# A nanobody against a DUF3303 domain protein

A phenylalanine on the helical face of the DUF3303 domain-containing protein from Candidatus Scatomorpha formed the hub of this binding site, amid nonpolar side chains, an exposed strand edge and an acidic rim. The structures and binding effects described here were calculated, and only experiments could confirm them.

Target: MYRVYFIYPKDSKRFDENGLRPWVDWVLARLGSDCLGGGCGHADFVDTQPVFGTNFRALAYFDFSDRLFAFDTFNKNDFVAILDKMLDFTDKPPIIQGVFVD

Starting nanobody: EVQLQASGGGLVQAGGSLRLSCAASGSISIIIQMAWYRQSPGKERELVAKSIVGRPSYADSVKGRFTISNDAAKNTVDLQMNSLKPEDTAVYYCNADYLNISESTFGTQNVWGQGTQVTVSS

Predicted starting complex, target first:
Amino acid sequence: MYRVYFIYPKDSKRFDENGLRPWVDWVLARLGSDCLGGGCGHADFVDTQPVFGTNFRALAYFDFSDRLFAFDTFNKNDFVAILDKMLDFTDKPPIIQGVFVD
Amino acid sequence: EVQLQASGGGLVQAGGSLRLSCAASGSISIIIQMAWYRQSPGKERELVAKSIVGRPSYADSVKGRFTISNDAAKNTVDLQMNSLKPEDTAVYYCNADYLNISESTFGTQNVWGQGTQVTVSS
Repeated sequence: MYRVYFIYPKDSKRFDENGLRPWVDWVLARLGSDCLGGGCGHADFVDTQPVFGTNFRALAYFDFSDRLFAFDTFNKNDFVAILDKMLDFTDKPPIIQGVFVD
Repeated sequence: EVQLQASGGGLVQAGGSLRLSCAASGSISIIIQMAWYRQSPGKERELVAKSIVGRPSYADSVKGRFTISNDAAKNTVDLQMNSLKPEDTAVYYCNADYLNISESTFGTQNVWGQGTQVTVSS
């Protein structure tokens, strides 16, 4: 299984926390059955030793059968439009990273 | 790998104009963001303007005077700087976030260009 993370940086000036889930749901509907699933979450900021805060504020993920299929699926569904739509809730682009999931 | 080349700096009188250009070269899948930063002596580098997937935004100090624009055919992002002030004097750097997608990789990468000096005399 191949997972594509969208990792939203901590230092954005504007991040509408209520916008992330609707955007994920919109992307899932757009990708359809080619996507195995996805989700999102907000970072748990803990600033007390020995636990330190995180360097991101939120993440989303989308799962695919393999890396090539993830690439093809996003490409077929206008990846630029997907990135443009997320600007409705954030002013800073995410770090995007593919991961092999055991 | 992507490389950025910034150009167009120079010396100009207050009230004048300059156009900076940042050319991207190498294997590029998708440019997520192109941005201009500047750094004055003794100060931290600051964001001046950015274009995220074609949507421009500006620092308050340059709104209405500076315009960022993209030329996808040339893989360039330009910064038109009008009504220049002595406080705009700085080294200007371009920066890009791009998505590297291939059969072997899927991830965001960040790259800096070398700086170009802008000097505004009073």

Residues are numbered sequentially along each chain, without an antibody numbering scheme. All edits were to the nanobody, and each mutant was made from and compared with the current lead, initially the starting design.

## The helical face and the strand edge

The first mutant combined Ile52 to Ala, Val53 to Ile and Glu103 to Ser. In CDR2, Ile52 had rested on target Leu87 and Pro93, and Val53 on Leu83 and Asp84; in CDR3, Glu103 had grazed Arg67. For predicted binding, the combination was very harmful. No reliable complex emerged, perhaps because alanine left a hydrophobic gap.

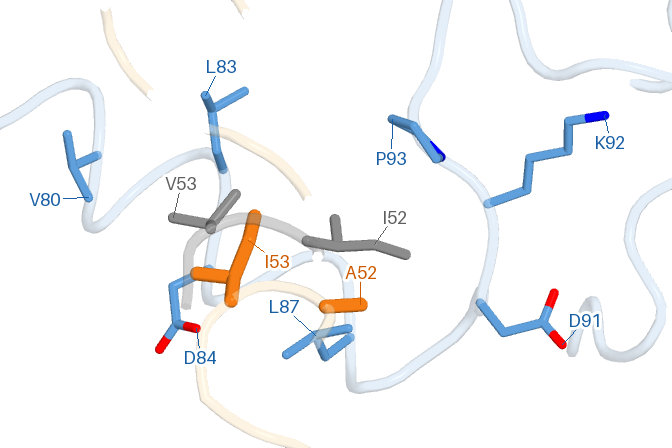
Val53 to Ile and Ile52 to Ala near target Leu83, Leu87 and Pro93, with old side chains gray, new ones orange and target residues blue. Here and below, any dashes link polar atoms that lie close in one sampled model; the discussion ignores those that don't recur across predictions.

Next came Arg55 to His, Leu99 to Phe and Thr108 to Asp. Arg55 had formed salt bridges with target Asp84 and Asp88, Leu99 had touched Phe79 and Ile96, and Thr108 had hydrogen-bonded to the Ile96 backbone. This was a steep predicted regression from the current lead, with no dependable placement. Histidine lacks arginine's reach, and aspartate may have been unwelcome beside nonpolar Ile96.

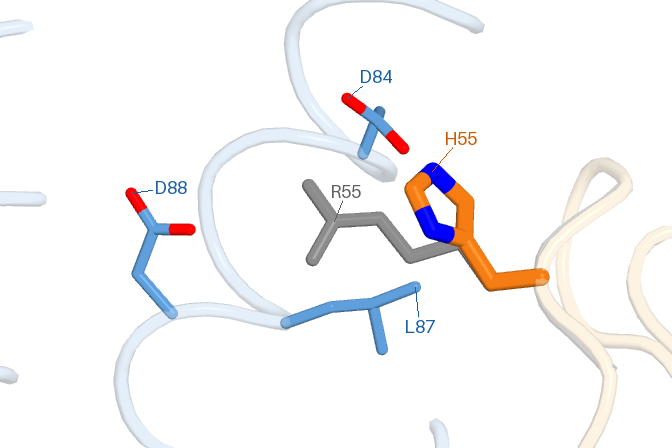
Arg55 to His, overlaid on the earlier pose, with target Asp84, Leu87 and Asp88.

Ile101 to Gln, Ser102 to Lys and Phe106 to Arg all fell in CDR3. Ile101 had leaned on target Phe71, Ser102 had lacked a steady partner, and Phe106 had nestled among Tyr2, Val4, Phe71, Phe79 and Ile96. The mutant was predicted to bind far worse and had no settled pose. Burying charge in that hydrophobic pocket was probably costly.

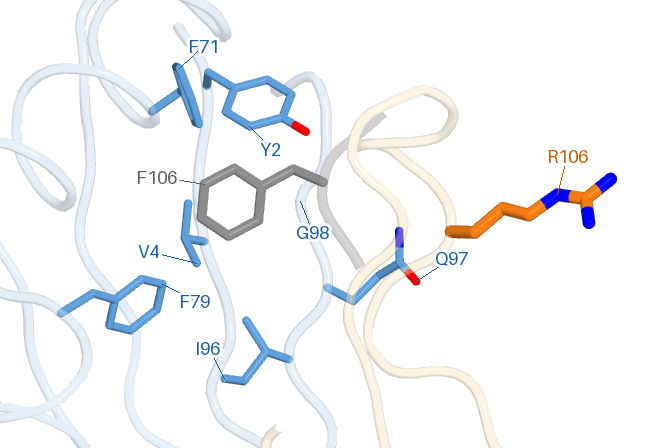
Phe106 to Arg, overlaid on the earlier pose, among target Tyr2, Phe71, Phe79 and Ile96.

Ile101 to Lys and Phe106 to Tyr altered the same contacts, while Gly107 to Leu replaced a residue skimming target Ile96 and Gln97. Together they produced much looser modelled binding and an uncertain pose. The pocket may have lacked room for a hydroxyl, or leucine may have crowded the strand.

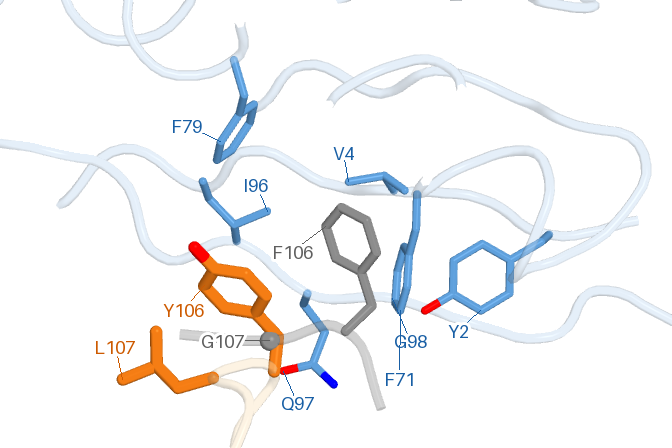
Phe106 to Tyr and Gly107 to Leu near target Phe71, Ile96 and Gln97.

Ile32 to Leu changed a CDR1 contact with target Pro93, alongside Phe106 to Ser in the pocket and Thr108 to Ile against Ile95 and Ile96. Predicted binding dropped sharply, and no convincing complex formed. Serine would leave the pocket largely empty, and isoleucine lacks threonine's hydrogen-bonding hydroxyl.

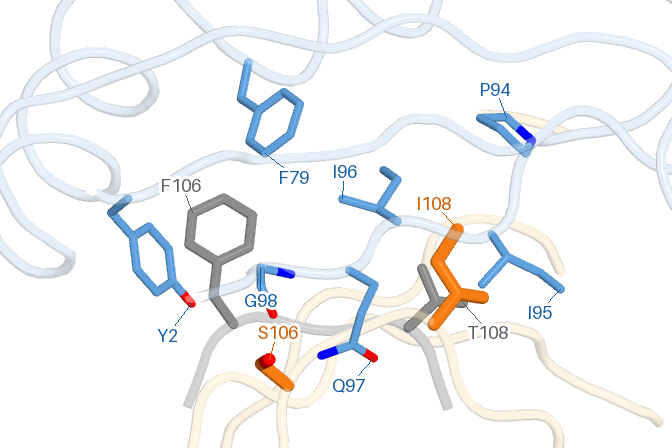
Phe106 to Ser and Thr108 to Ile, overlaid on the earlier pose, near target Phe79, Ile95 and Ile96.

## The Pro93 loop and neighboring helices

Gln33 to Asn, Lys50 to Arg and Ile101 to Pro replaced residues that had met target Pro93, the Asp91 backbone and Phe71, respectively. The edits were highly damaging to computed binding, leaving the pose unresolved. Proline may have distorted CDR3, and the changes in side-chain length may have disturbed the loop contacts.

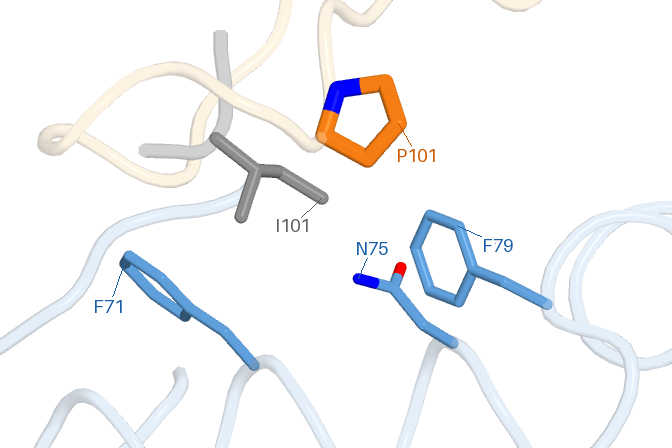
Ile101 to Pro beside target Phe71, Asn75 and Phe79.

Arg55 to Met, Ser104 to Tyr and Gly107 to Ile followed. Arg55 had reached the target's acidic rim, Ser104 had brushed Arg67, and Gly107 had lain by Ile96 and Gln97. The prediction fell far below the current lead, without a trustworthy pose. Methionine could not form salt bridges, but added bulk in CDR3 was also a plausible cause.

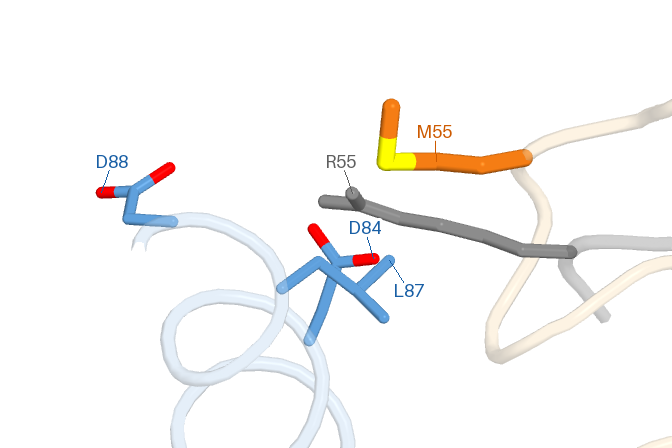
Arg55 to Met with target Asp84, Leu87 and Asp88.

Another mutant carried Ile30 to Phe, Ile52 to Pro and Phe106 to Leu, at positions touching target Phe79, the Leu87–Pro93 patch and the pocket, respectively. It was expected to bind much worse and could not be placed reliably. Leucine may have underfilled the pocket, and proline may have bent CDR2.

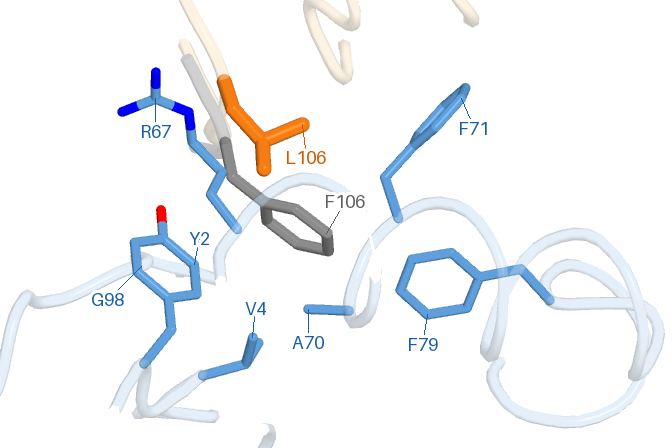
Phe106 to Leu, overlaid on the earlier pose, near target Tyr2, Val4, Phe71 and Phe79.

Ile32 to Leu, Ile101 to Leu and Phe106 to Ile kept nonpolar side chains where the originals had met target Pro93, Phe71 and the pocket. They gave far weaker predicted binding and no clear pose. Hydrophobicity alone seemed insufficient, possibly because isoleucine cannot mimic a flat ring.

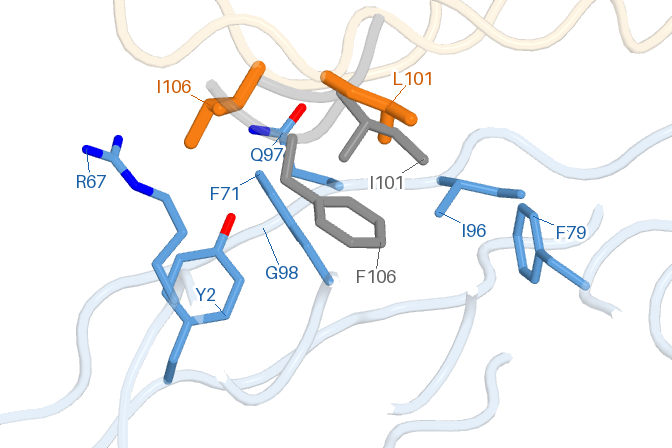
Phe106 to Ile and Ile101 to Leu near target Tyr2, Phe71 and Phe79.

Ile30 to Thr, Ile32 to Thr and Ser104 to Thr altered contacts with target Phe79, Pro93 and, marginally, Arg67. Modelled binding fell steeply, with no credible arrangement of the chains. Smaller, more polar CDR1 residues probably covered the nonpolar surface poorly.

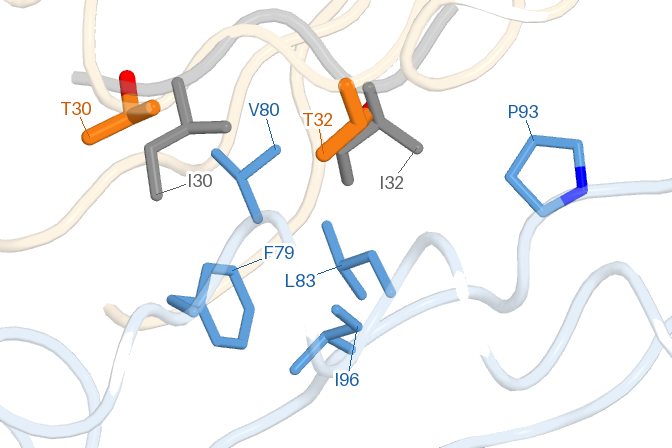
Ile32 to Thr and Ile30 to Thr near target Phe79, Leu83 and Pro93.

Ile30 to Val, Ile32 to Leu and Ile52 to Phe revisited the residues lying against target Phe79, Pro93 and Leu87. For predicted binding, the combination was roughly inconsequential, and the lead was unchanged. Val30 shifted to Leu83, Leu32 touched Leu83 and Pro93, and Phe52 spread over Leu87 and Thr90 through Pro93. Nanobody Arg55, however, lost its salt bridges and its hydrogen bond to Asp84, so broader packing may have offset lost polar contacts.

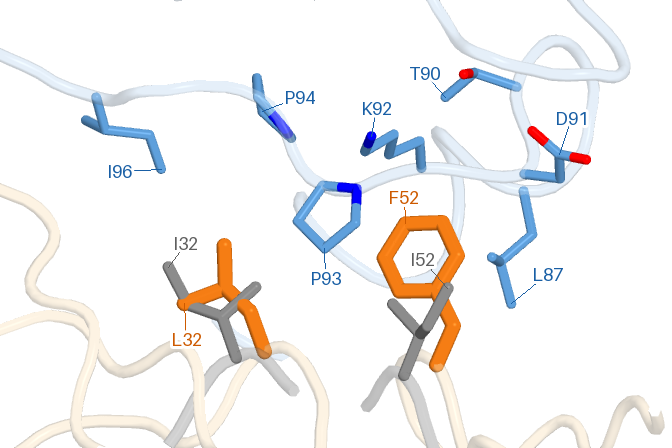
Ile52 to Phe and Ile32 to Leu near target Leu87, Lys92 and Pro93.

## CDR3 between Arg67 and Ile96

Glu103 to Ser and Thr105 to Tyr replaced residues that had only grazed target Arg67, while Thr108 to Ser trimmed one lying on Ile95 and Ile96. This was a predicted improvement, and the mutant became the current lead. The Ser103 backbone hydrogen-bonded to Arg67, Tyr105 brushed Gln97, and Ser108 kept the hydrogen bonds to Ile96 while releasing Ile95. Nanobody Arg55 lost its Asp88 salt bridge. The new hydrogen bond may have helped, though no edit was isolated.

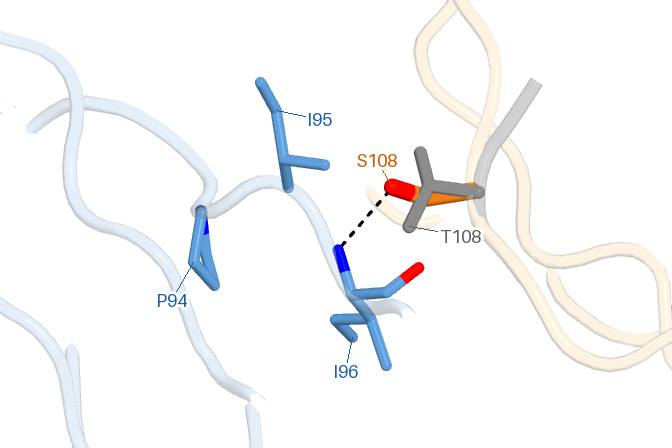
Thr108 to Ser beside target Pro94, Ile95 and Ile96.

On this lead, Ser102 to Tyr, Phe106 to Tyr and Ser108 to Ala changed a faint contact with target Arg67 and Phe71, the pocket residue and the partner of Ile96. The mutant was computed to bind far worse, with an indeterminate pose. Gaining a hydroxyl in the pocket and losing one at the strand could both have hurt.

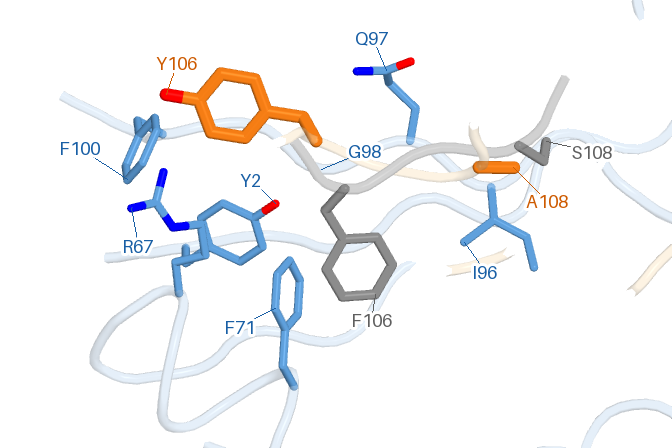
Phe106 to Tyr and Ser108 to Ala near target Tyr2, Phe71 and Ile96.

Val53 to Leu, Ile101 to Ser and Gly107 to Val affected residues beside target Leu83 and Asp84, Phe71, and the Ile96–Gln97 strand, respectively. They produced much looser predicted binding and no firm placement. Serine probably covered Phe71 poorly, and valine may have crowded the strand.

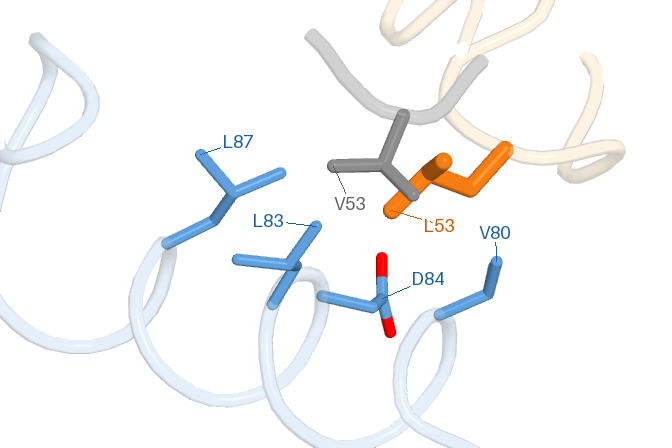
Val53 to Leu with target Val80, Leu83, Asp84 and Leu87.

Asp97 to Trp enlarged a residue just reaching target Pro93, together with Ile101 to Leu at Phe71 and Phe106 to Trp in the pocket. Predicted binding plunged, and the pose was doubtful. Either tryptophan may have been too large for its space.

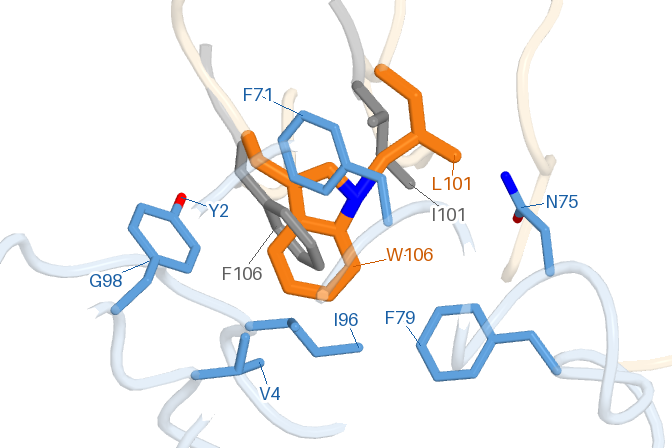
Phe106 to Trp and Ile101 to Leu near target Val4, Phe71 and Phe79.

Asp97 to Val, Ser103 to Gly and Ser104 to Thr came next. Asp97 had skimmed target Pro93, Ser103 had hydrogen-bonded to Arg67, and Ser104 had brushed it. The edits were very harmful to modelled binding, and no dependable complex remained. Glycine could still make a backbone hydrogen bond, so the contacts did not explain the loss; the loop's shape may have changed.

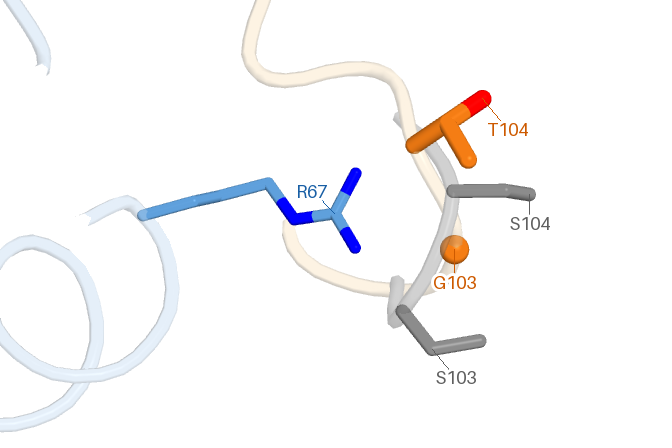
Ser103 to Gly and Ser104 to Thr beside target Arg67.

Ile101 to Thr, Ser102 to Arg and Ser108 to Arg replaced residues touching target Phe71, lying near Arg67 and bonding to Ile96, respectively. This was a large predicted regression, without a reliable pose. Arg102 may have been repelled by Arg67, and Arg108 may not have fitted against the strand.

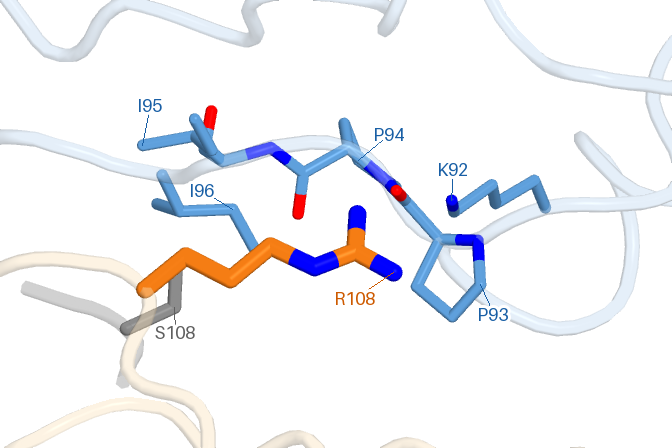
Ser108 to Arg, overlaid on the earlier pose, near target Pro94, Ile95 and Ile96.

## The Phe71 surface and the periphery

Ile101 to Met changed the residue resting on target Phe71, while Ser102 to Asn and Ser104 to Asn altered light contacts around Arg67. The mutant was predicted to bind better and became the current lead. Met101 reached Asn75 and Phe79 as well as Phe71, whereas both asparagines only grazed Arg67. Methionine's long, flexible side chain was the likeliest contributor, although it was not tested alone.

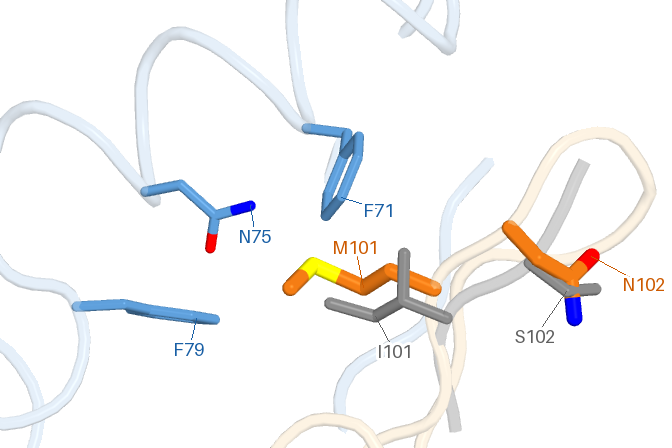
Ile101 to Met and Ser102 to Asn near target Phe71, Asn75 and Phe79.

Tyr58 to His and Asn100 to Gln changed residues with no lasting target contact, and Asn104 to Ser reverted one that brushed target Arg67. Compared with the current lead, they produced tighter predicted binding and were kept. His58 and Gln100 still had no steady partner, and Ser104 remained marginal, so the contacts did not account for the gain.

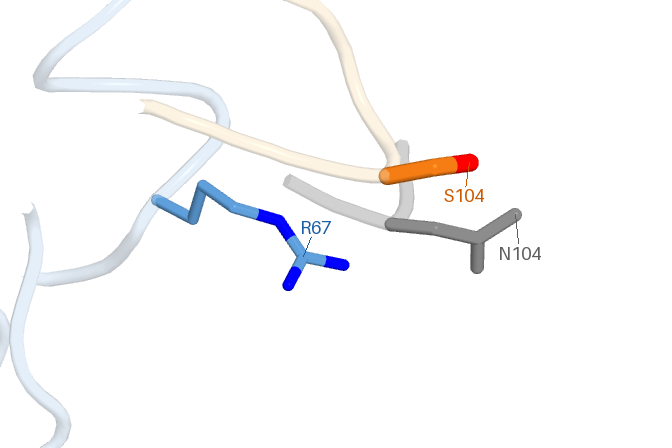
Asn104 to Ser beside target Arg67.

## The whole interface

That last mutant was the best overall, with a confidently modelled interface and far better predicted binding than the start. It carried Tyr58 to His, Asn100 to Gln, Ile101 to Met, Ser102 to Asn, Glu103 to Ser, Thr105 to Tyr and Thr108 to Ser.

Final nanobody: EVQLQASGGGLVQAGGSLRLSCAASGSISIIIQMAWYRQSPGKERELVAKSIVGRPSHADSVKGRFTISNDAAKNTVDLQMNSLKPEDTAVYYCNADYLQMNSSYFGSQNVWGQGTQVTVSS

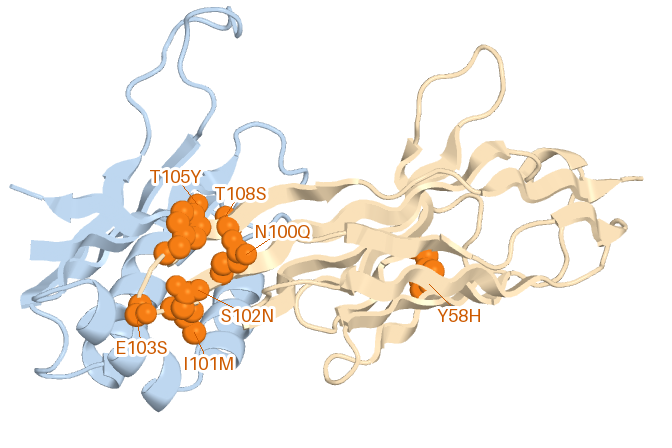
The final complex, with the target pale blue, the nanobody pale orange and side chains differing from the start as orange spheres.

Because edits always came in groups, single-position preferences remained inferences. The predictions favored phenylalanine at nanobody position 106, in the pocket lined by target Tyr2, Val4, Phe71, Phe79 and Ile96; every mutant replacing it fared far worse. Beside it, they favored Leu99 and a long, flexible, nonpolar Met101 over Phe79 and Phe71. At the strand edge, they favored Gly107 and a small hydroxyl-bearing residue at 108, with the backbones of nanobody 106 and 108 bonding to target Gly98 and Ile96.

Elsewhere, the predictions favored hydrophobic side chains at nanobody positions 30, 32, 52 and 53 against target Phe79, Leu83, Leu87 and Pro93. Lys50, Arg55 and Ser103 supplied polar links to target Asp91, Asp84 and Arg67, while the Asp88 salt bridge appeared dispensable. The changes to avoid, by these predictions, were any substitution of Phe106, bulk at 107, charge at 101 or 108, positive charge at 102, and proline or small side chains in place of the hydrophobic contacts at 52 and 101.